# Designing a nanobody against a 4Fe-4S binding domain protein

The target, from a 4Fe-4S binding domain protein of Bacillota: MGQYFNVKKNFGFGCMRLPLKGKDIDYENFSKMVDVFLENGFNYFDTAHGYMDGKSELALKKCLTTRYPRDQYVLTDKLSTHHFNRQEEIRPLLESQLQACGVEYFDFYLMHAQDKNIFDD

The starting nanobody, numbered sequentially along its chain: QVQLVESGGGLVQAGGSLRLSCAASGFTSSNYSTHWYRQAPGKEREWVAAIYTFVDTTHYADSVKGRFTISRDNAKNTVYLQMNSLKPEDTAVYYCNVKSFDDDDGRKNYWGQGTQVTVSS

Folding the sequences together gives this model.
Amino acid sequence: MGQYFNVKKNFGFGCMRLPLKGKDIDYENFSKMVDVFLENGFNYFDTAHGYMDGKSELALKKCLTTRYPRDQYVLTDKLSTHHFNRQEEIRPLLESQLQACGVEYFDFYLMHAQDKNIFDD
Amino acid sequence: QVQLVESGGGLVQAGGSLRLSCAASGFTSSNYSTHWYRQAPGKEREWVAAIYTFVDTTHYADSVKGRFTISRDNAKNTVYLQMNSLKPEDTAVYYCNVKSFDDDDGRKNYWGQGTQVTVSS
Repeated sequence: MGQYFNVKKNFGFGCMRLPLKGKDIDYENFSKMVDVFLENGFNYFDTAHGYMDGKSELALKKCLTTRYPRDQYVLTDKLSTHHFNRQEEIRPLLESQLQACGVEYFDFYLMHAQDKNIFDD
Repeated sequence: QVQLVESGGGLVQAGGSLRLSCAASGFTSSNYSTHWYRQAPGKEREWVAAIYTFVDTTHYADSVKGRFTISRDNAKNTVYLQMNSLKPEDTAVYYCNVKSFDDDDGRKNYWGQGTQVTVSS
């Protein structure tokens, strides 16, 4: 169980707090951090829709997912229970997060309200 | 501080159309979703449609797909629900709901007071 899915090395990039230039994300610096991270053999990235008021997901699109082939990284996003009222809203929320991140799938999609992993296509 | 005001409800014959409006004020975040829900007498509130601001995607419940259209006017901070080909089964109180993705508090889920739609046969 040392390697789960296609995760390389036991270390991931958490996107909760990205570098800033004033009020905006410093996309140039974040892109360099992504490049260095991948160059050193790491490939796991973690975000959530609430991170940086939705800007974390959008930054991943600009700095990672439009710049690297999809098979070179593992991307986790999260389903936060306070972002929906009814089960019918989960798919729309997931589709919105996929579009924001610029990917067709997440490798993992986790429940944020409890510390449980739920695979949801 | 946050206020949602629905308008545009009324009495209409089957096959007719109505346009509902949800005017929003008092938000500090630009990342949110706007939803329409409805509740018929003696039934549970059901989700109808959604629009997400930062990816500009729209989503619909199967029961209204092809007949209802959700849209947004950013200049007026107003979301619309265009309801065409109305059926008696569409009779309900329609509620506007906004989910803010701001991390700040537990008040991330705001509701309007509702507007009555009655479709006569």

Every structure and effect on binding below is computed, and none is measured.

## Val55Leu and Lys108Ser

What happens with leucine in place of the nanobody's Val55 and serine in place of Lys108? The design ranks lower than the start. In CDR2, valine lies against target Ser96, Gln99 and Ala100, while leucine touches only Gln99. In CDR3, serine gives up lysine's contact with target His82. Either loss could matter.

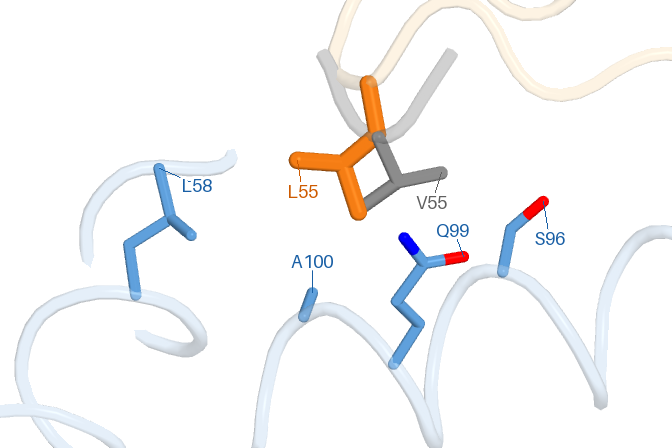
Leucine replacing Val55 near target Ser96, Gln99 and Ala100, with the old side chain gray, the new orange and the target blue. Only one of the repeated predictions is pictured each time, with dashes for its possible hydrogen bonds; the text goes by what most predictions agree on, which may be fewer bonds.

## Ser29Arg, Tyr52Ile and Asp103Glu

What about arginine in place of Ser29, isoleucine in place of Tyr52 and glutamate in place of Asp103? Predicted binding is greatly reduced. Originally, Ser29 in CDR1 hydrogen-bonds to target Asp53, Tyr52 in CDR2 covers target Pro92, Leu93 and Ser96, and Asp103 in CDR3 touches target Gly50. No reliable complex emerges to show which change matters.

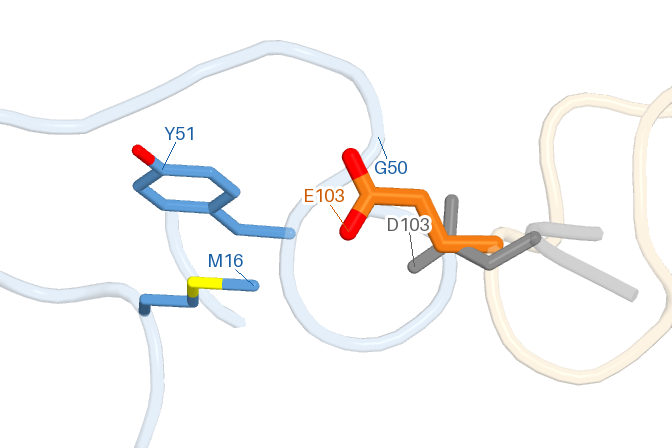
Glutamate replacing Asp103 near target Met16, Gly50 and Tyr51.

## Asn31Gly, Tyr52Val and Asp102Val

Does it help to put glycine in place of Asn31 and valine in place of both Tyr52 and Asp102? The design comes out behind in the prediction. Glycine, in CDR1, bonds to target Asp53 through its backbone but loses the bond to target His49. Val52 keeps only target Ser96. New packing by Val102 on target Gly50 and Asp53 apparently cannot compensate.

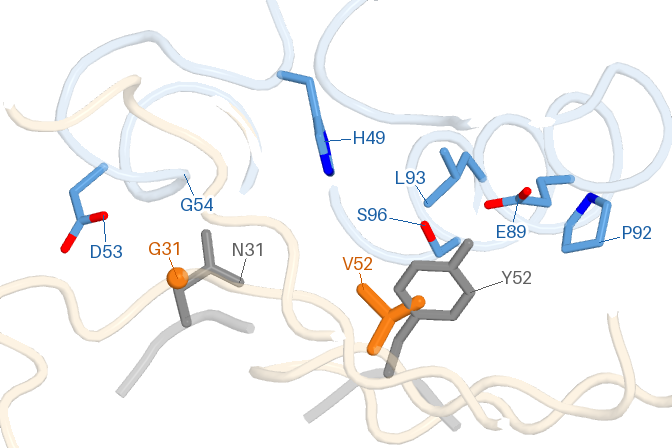
Valine at 52 and glycine at 31 near target His49, Asp53, Pro92 and Ser96.

## Ser29Val and Tyr52Leu

How does valine in place of Ser29 fare with leucine in place of Tyr52? The design ranks far lower, and its placement is uncertain. Valine lacks the hydroxyl that bonds to target Asp53, and leucine lacks tyrosine's broad ring, so both are suspects.

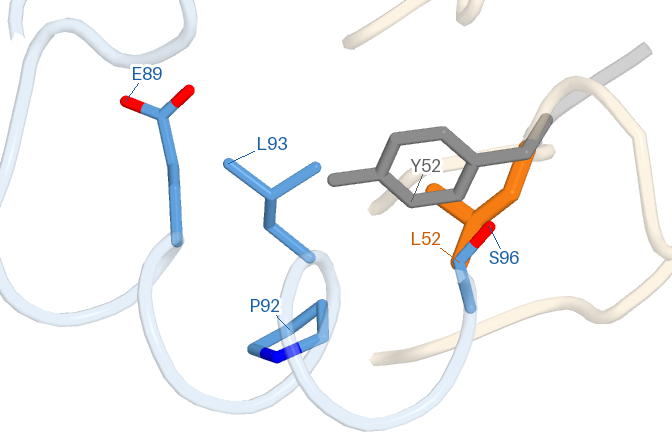
Leucine replacing Tyr52, overlaid on the earlier pose near target Pro92, Leu93 and Ser96.

## Tyr52Leu and Phe54Asp

What if leucine in place of Tyr52 comes with aspartate in place of Phe54? This is expected to be a much weaker binder, again without a dependable pose. CDR2 loses two rings, including the one against target His49 and Ala100, and aspartate may be repelled by nearby target Glu57.

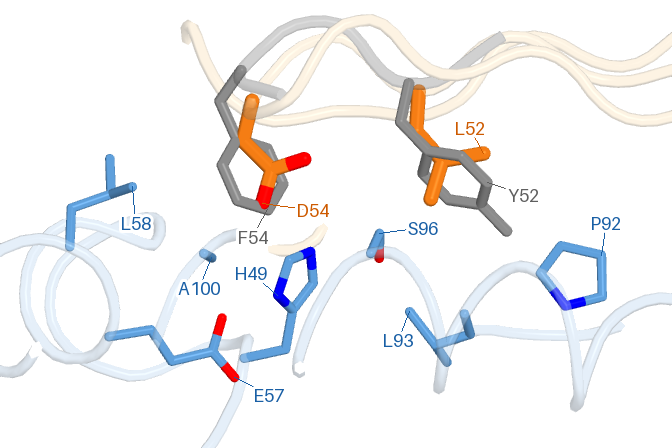
Aspartate at 54 and leucine at 52 near target His49, Glu57 and Pro92.

## Ser30Asn and Asp102Met

What follows from asparagine in place of Ser30 and methionine in place of Asp102? Predicted binding is essentially unchanged, so the starting design stays. Both original residues only graze target Asp53. Methionine now rests on it, while asparagine makes no lasting contact, and the nanobody's Asn97 loses its bond to target Asn85.

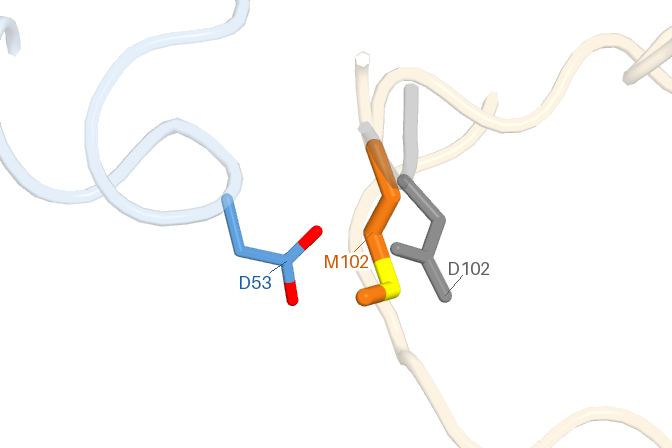
Methionine replacing Asp102 beside target Asp53.

## Ser29Asn and Tyr52Glu

And asparagine in place of Ser29, with glutamate in place of Tyr52? Predicted binding is weaker. Position 29 loses its bond to target Asp53. Glutamate hydrogen-bonds to target Ser96 but leaves Pro92 and Leu93, nonpolar neighbors that probably suit a ring better than a charge.

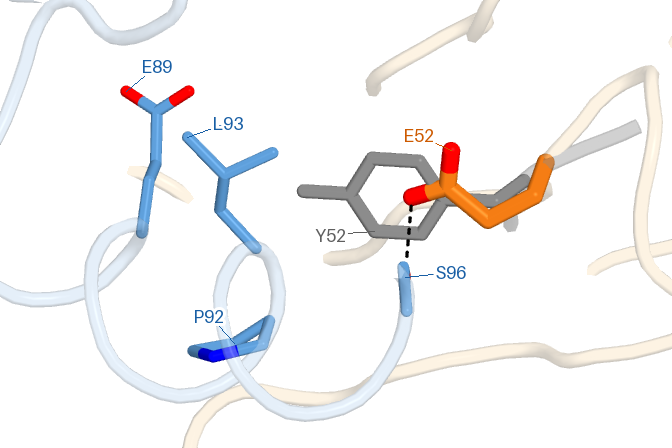
Glutamate replacing Tyr52 near target Pro92, Leu93 and Ser96.

## Phe101Ala and Asp103His

What does CDR3 do with alanine in place of Phe101 and histidine in place of Asp103? The design ranks higher and becomes the best design so far. Phenylalanine packs against target His49, His83 and Leu93; alanine keeps His49 and bonds to His83 through its backbone. His103 adds a backbone-to-backbone bond with target Gly50. Shedding bulk may let the loop settle closer.

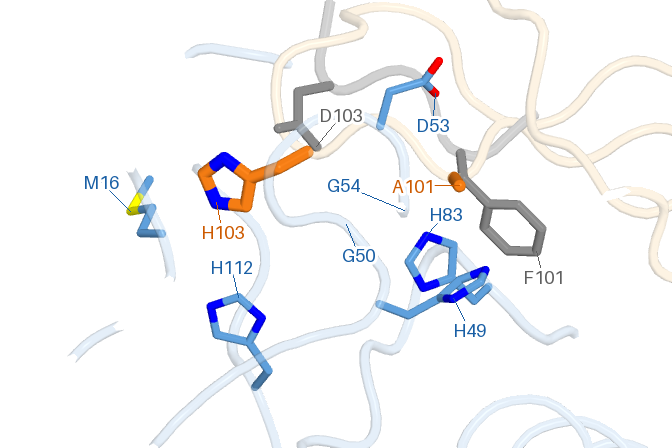
Alanine at 101 and histidine at 103 near target His49, Gly50 and His83.

## Asn31Leu and Asp104Leu

On that new base, what comes of leucine in place of both Asn31 and Asp104? The ranking is about the same, and neither change is kept. Position 31 lets go of target Asp53, and position 104 stays out of contact. The nanobody's Tyr32 gains target His49, Gly50 and Gly54, perhaps offsetting this and Ala101's lost contacts.

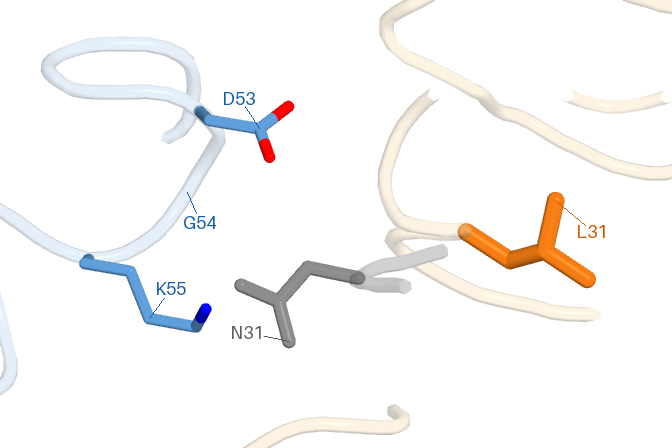
Leucine replacing Asn31 near target Asp53, Gly54 and Lys55.

## Ala101Pro, His103Asp and Lys108Asn

What about proline in place of Ala101, aspartate in place of His103 and asparagine in place of Lys108? Predicted binding is improved, and all three carry forward. Proline keeps alanine's contacts and adds target Asp53 and Gly54, possibly stiffening the loop too. Asp103 trades target Gly50 for a hydrogen bond to target His82, whose backbone Asn108 now bonds where lysine only packed. The credit cannot be divided.

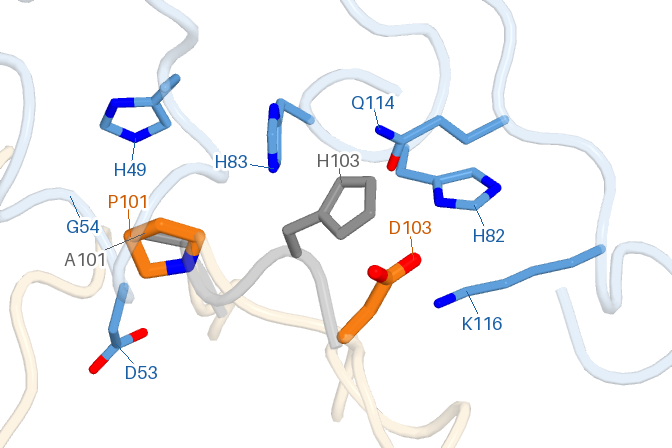
Proline at 101 and aspartate at 103 near target His49, Asp53, Gly54 and His82.

## His35Trp and Gly106His

How do tryptophan in place of His35 and histidine in place of Gly106 fare? The design comes out far behind in the prediction. In CDR1, His35 only brushes target Glu89. Tryptophan presses on Glu89 and Pro92, but framework Tyr37 stops packing on target Asn85 and Glu89, suggesting crowding. Position 106 touches nothing steadily, though losing glycine could strain CDR3.

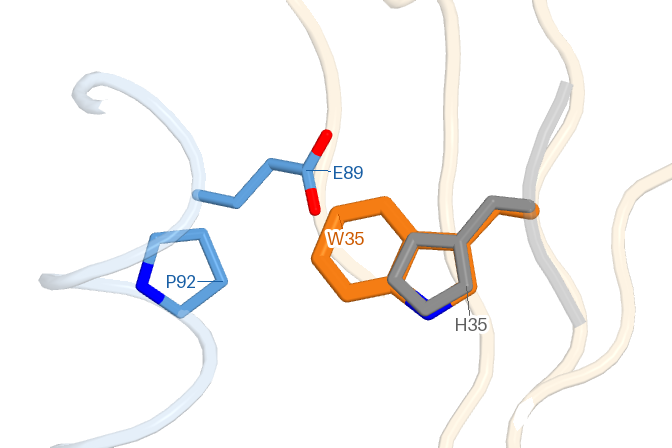
Tryptophan replacing His35 near target Glu89 and Pro92.

## Val55Gln and Pro101Asp

What happens with glutamine in place of Val55 and aspartate in place of Pro101? Predicted binding is much weaker. Glutamine retains only target Ser96, losing Gln99 and Ala100. Aspartate hydrogen-bonds to target His82 and His83 but abandons His49, Asp53 and Gly54. The new polar bonds seem a poor exchange for close packing.

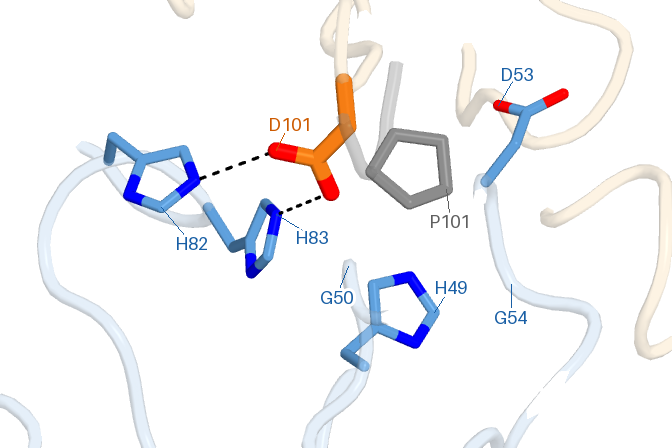
Aspartate replacing Pro101 near target His49, Asp53, His82 and His83.

## Asn31Arg, Lys99Arg and Asp104Phe

Does it pay to put arginine in place of both Asn31 and Lys99, and phenylalanine in place of Asp104? The design ranks lower. Arg31 gains a salt bridge to target Asp53 but approaches the positive target Lys55. In CDR3, Arg99 keeps lysine's salt bridge to target Glu89 yet loses Phe84, while Phe104 reaches target Met16. Repulsion may contribute, as may Asn108's lost bond to target His82.

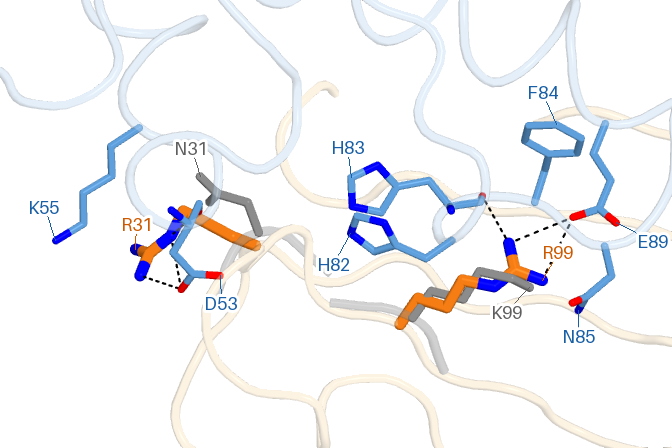
Arginines at 31 and 99 near target Asp53, Lys55, Phe84 and Glu89.

## Asn31Tyr and Thr57Pro

What about tyrosine in place of Asn31 and proline in place of Thr57? A much weaker binder is expected. Tyrosine swaps the bond to target Asp53 for packing on target Lys55 and Leu58. Position 57 hardly meets the target either way, but proline may distort CDR2, since Tyr52 slips off target Pro92.

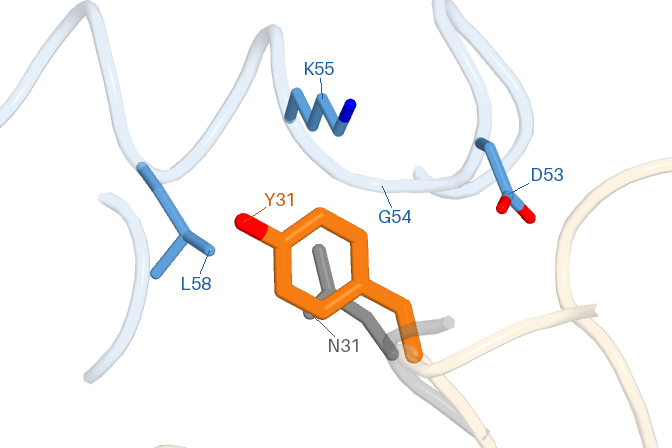
Tyrosine replacing Asn31 near target Asp53, Lys55 and Leu58.

## Phe54Arg and Asp103Tyr

What follows from arginine in place of Phe54 and tyrosine in place of Asp103? The design comes out ahead in the prediction and becomes the best design so far. Phe54 by now packs only on target Leu58. Arginine keeps that contact, forms a salt bridge with target Glu57, and hydrogen-bonds to His49 and the Gly54 backbone. Tyr103 gives up aspartate's bond to target His82 but lies against His82 and His83 and bonds to His112 and Gln114. Both long side chains combine packing with a polar tip, so either could explain the gain.

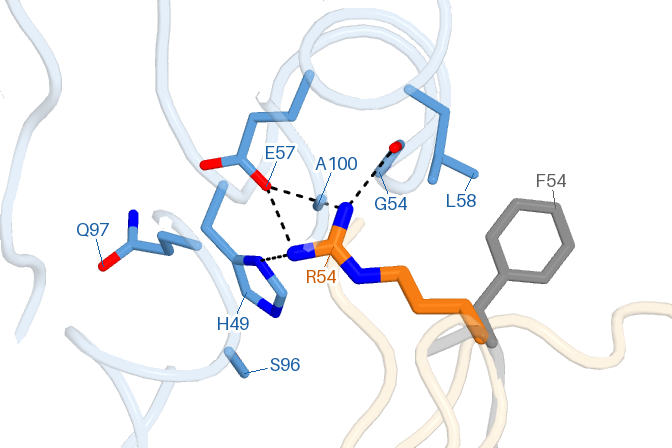
Arginine replacing Phe54 near target His49, Gly54, Glu57 and Leu58.

## Tyr52Ala and Val55Ile

How does that design take alanine in place of Tyr52 and isoleucine in place of Val55? Predicted binding falls sharply, and no trustworthy pose remains. Both positions normally rest on the target helix around Ser96. Removing the ring is the more drastic change, though isoleucine is not cleared.

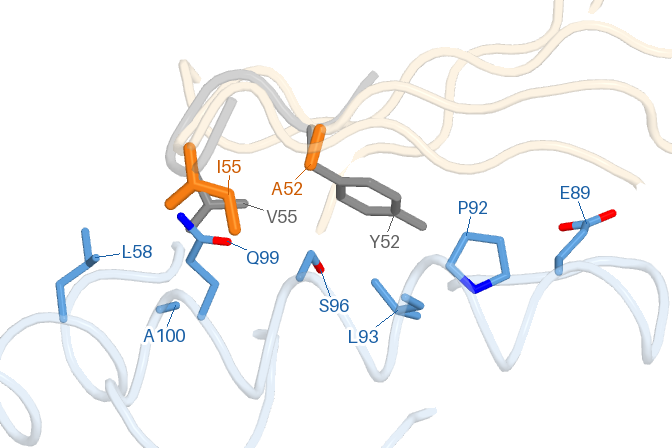
Isoleucine at 55 and alanine at 52 near target Pro92, Ser96 and Gln99.

## Ser100Lys and Pro101Phe

What about lysine in place of Ser100 and phenylalanine in place of Pro101? The design ranks much lower. Position 100 stays marginal. Phenylalanine recovers its original contacts but forfeits target Asp53, Gly54 and the backbone bond to His83, again suggesting that a compact residue fits better.

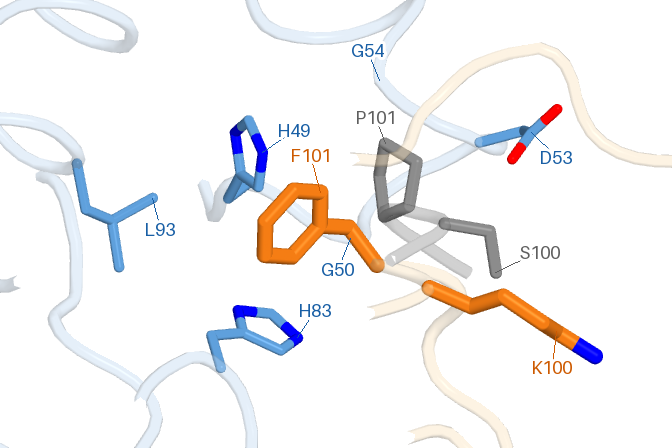
Phenylalanine at 101 and lysine at 100 near target His49, Asp53 and His83.

## Tyr52Ser and Arg54Asn

What happens with serine in place of Tyr52 and asparagine in place of Arg54? Predicted binding is far weaker, with no convincing placement. Serine is probably too small to cover target Pro92 and Leu93, and neutral asparagine cannot form the salt bridge to target Glu57.

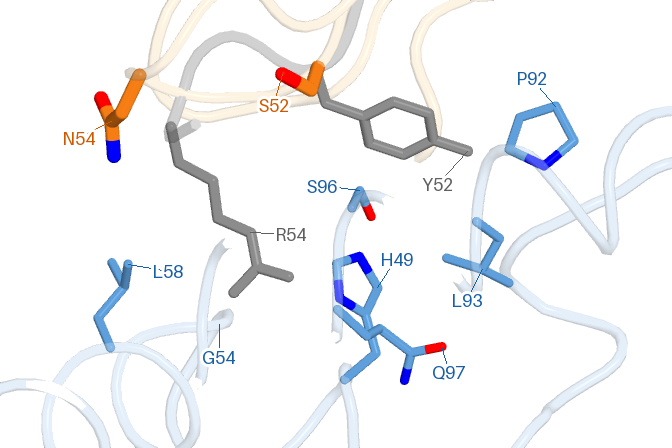
Asparagine at 54 and serine at 52, overlaid on the earlier pose near target His49, Pro92 and Leu93.

## What this target wants

The best design overall carries Arg54, Pro101, Tyr103 and Asn108. It ranks far above the start, with a confidently predicted interface.

Its sequence is: QVQLVESGGGLVQAGGSLRLSCAASGFTSSNYSTHWYRQAPGKEREWVAAIYTRVDTTHYADSVKGRFTISRDNAKNTVYLQMNSLKPEDTAVYYCNVKSPDYDDGRNNYWGQGTQVTVSS

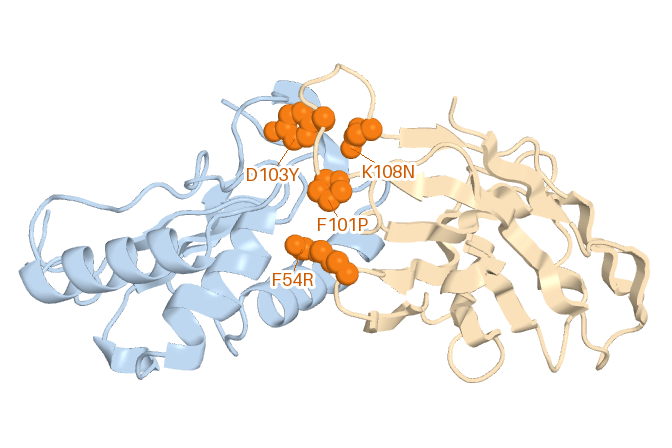
The final complex, with the target pale blue, the nanobody pale orange and the changed side chains as orange spheres.

In CDR2, the predictions favor tyrosine at 52 over target Pro92, Leu93 and Ser96, a compact valine at 55, and arginine at 54 facing target Glu57. In CDR3, they favor a small residue, preferably proline, at 101, tyrosine at 103 among the target's histidines, asparagine at 108 by target His82, and lysine at 99 paired with target Glu89. Small polar Ser29 and Asn31 bond to target Asp53, while framework Tyr37, Glu44 and Trp47 hold the target stretch from Asn85 to Pro92.

The predictions argue against replacing Tyr52, since every design that does so ranks lower. More tentatively, they disfavor bulk at 31, 35 or 55, an aromatic or acidic residue at 101, and proline at 57. Because the changes always come in groups, each preference remains an inference.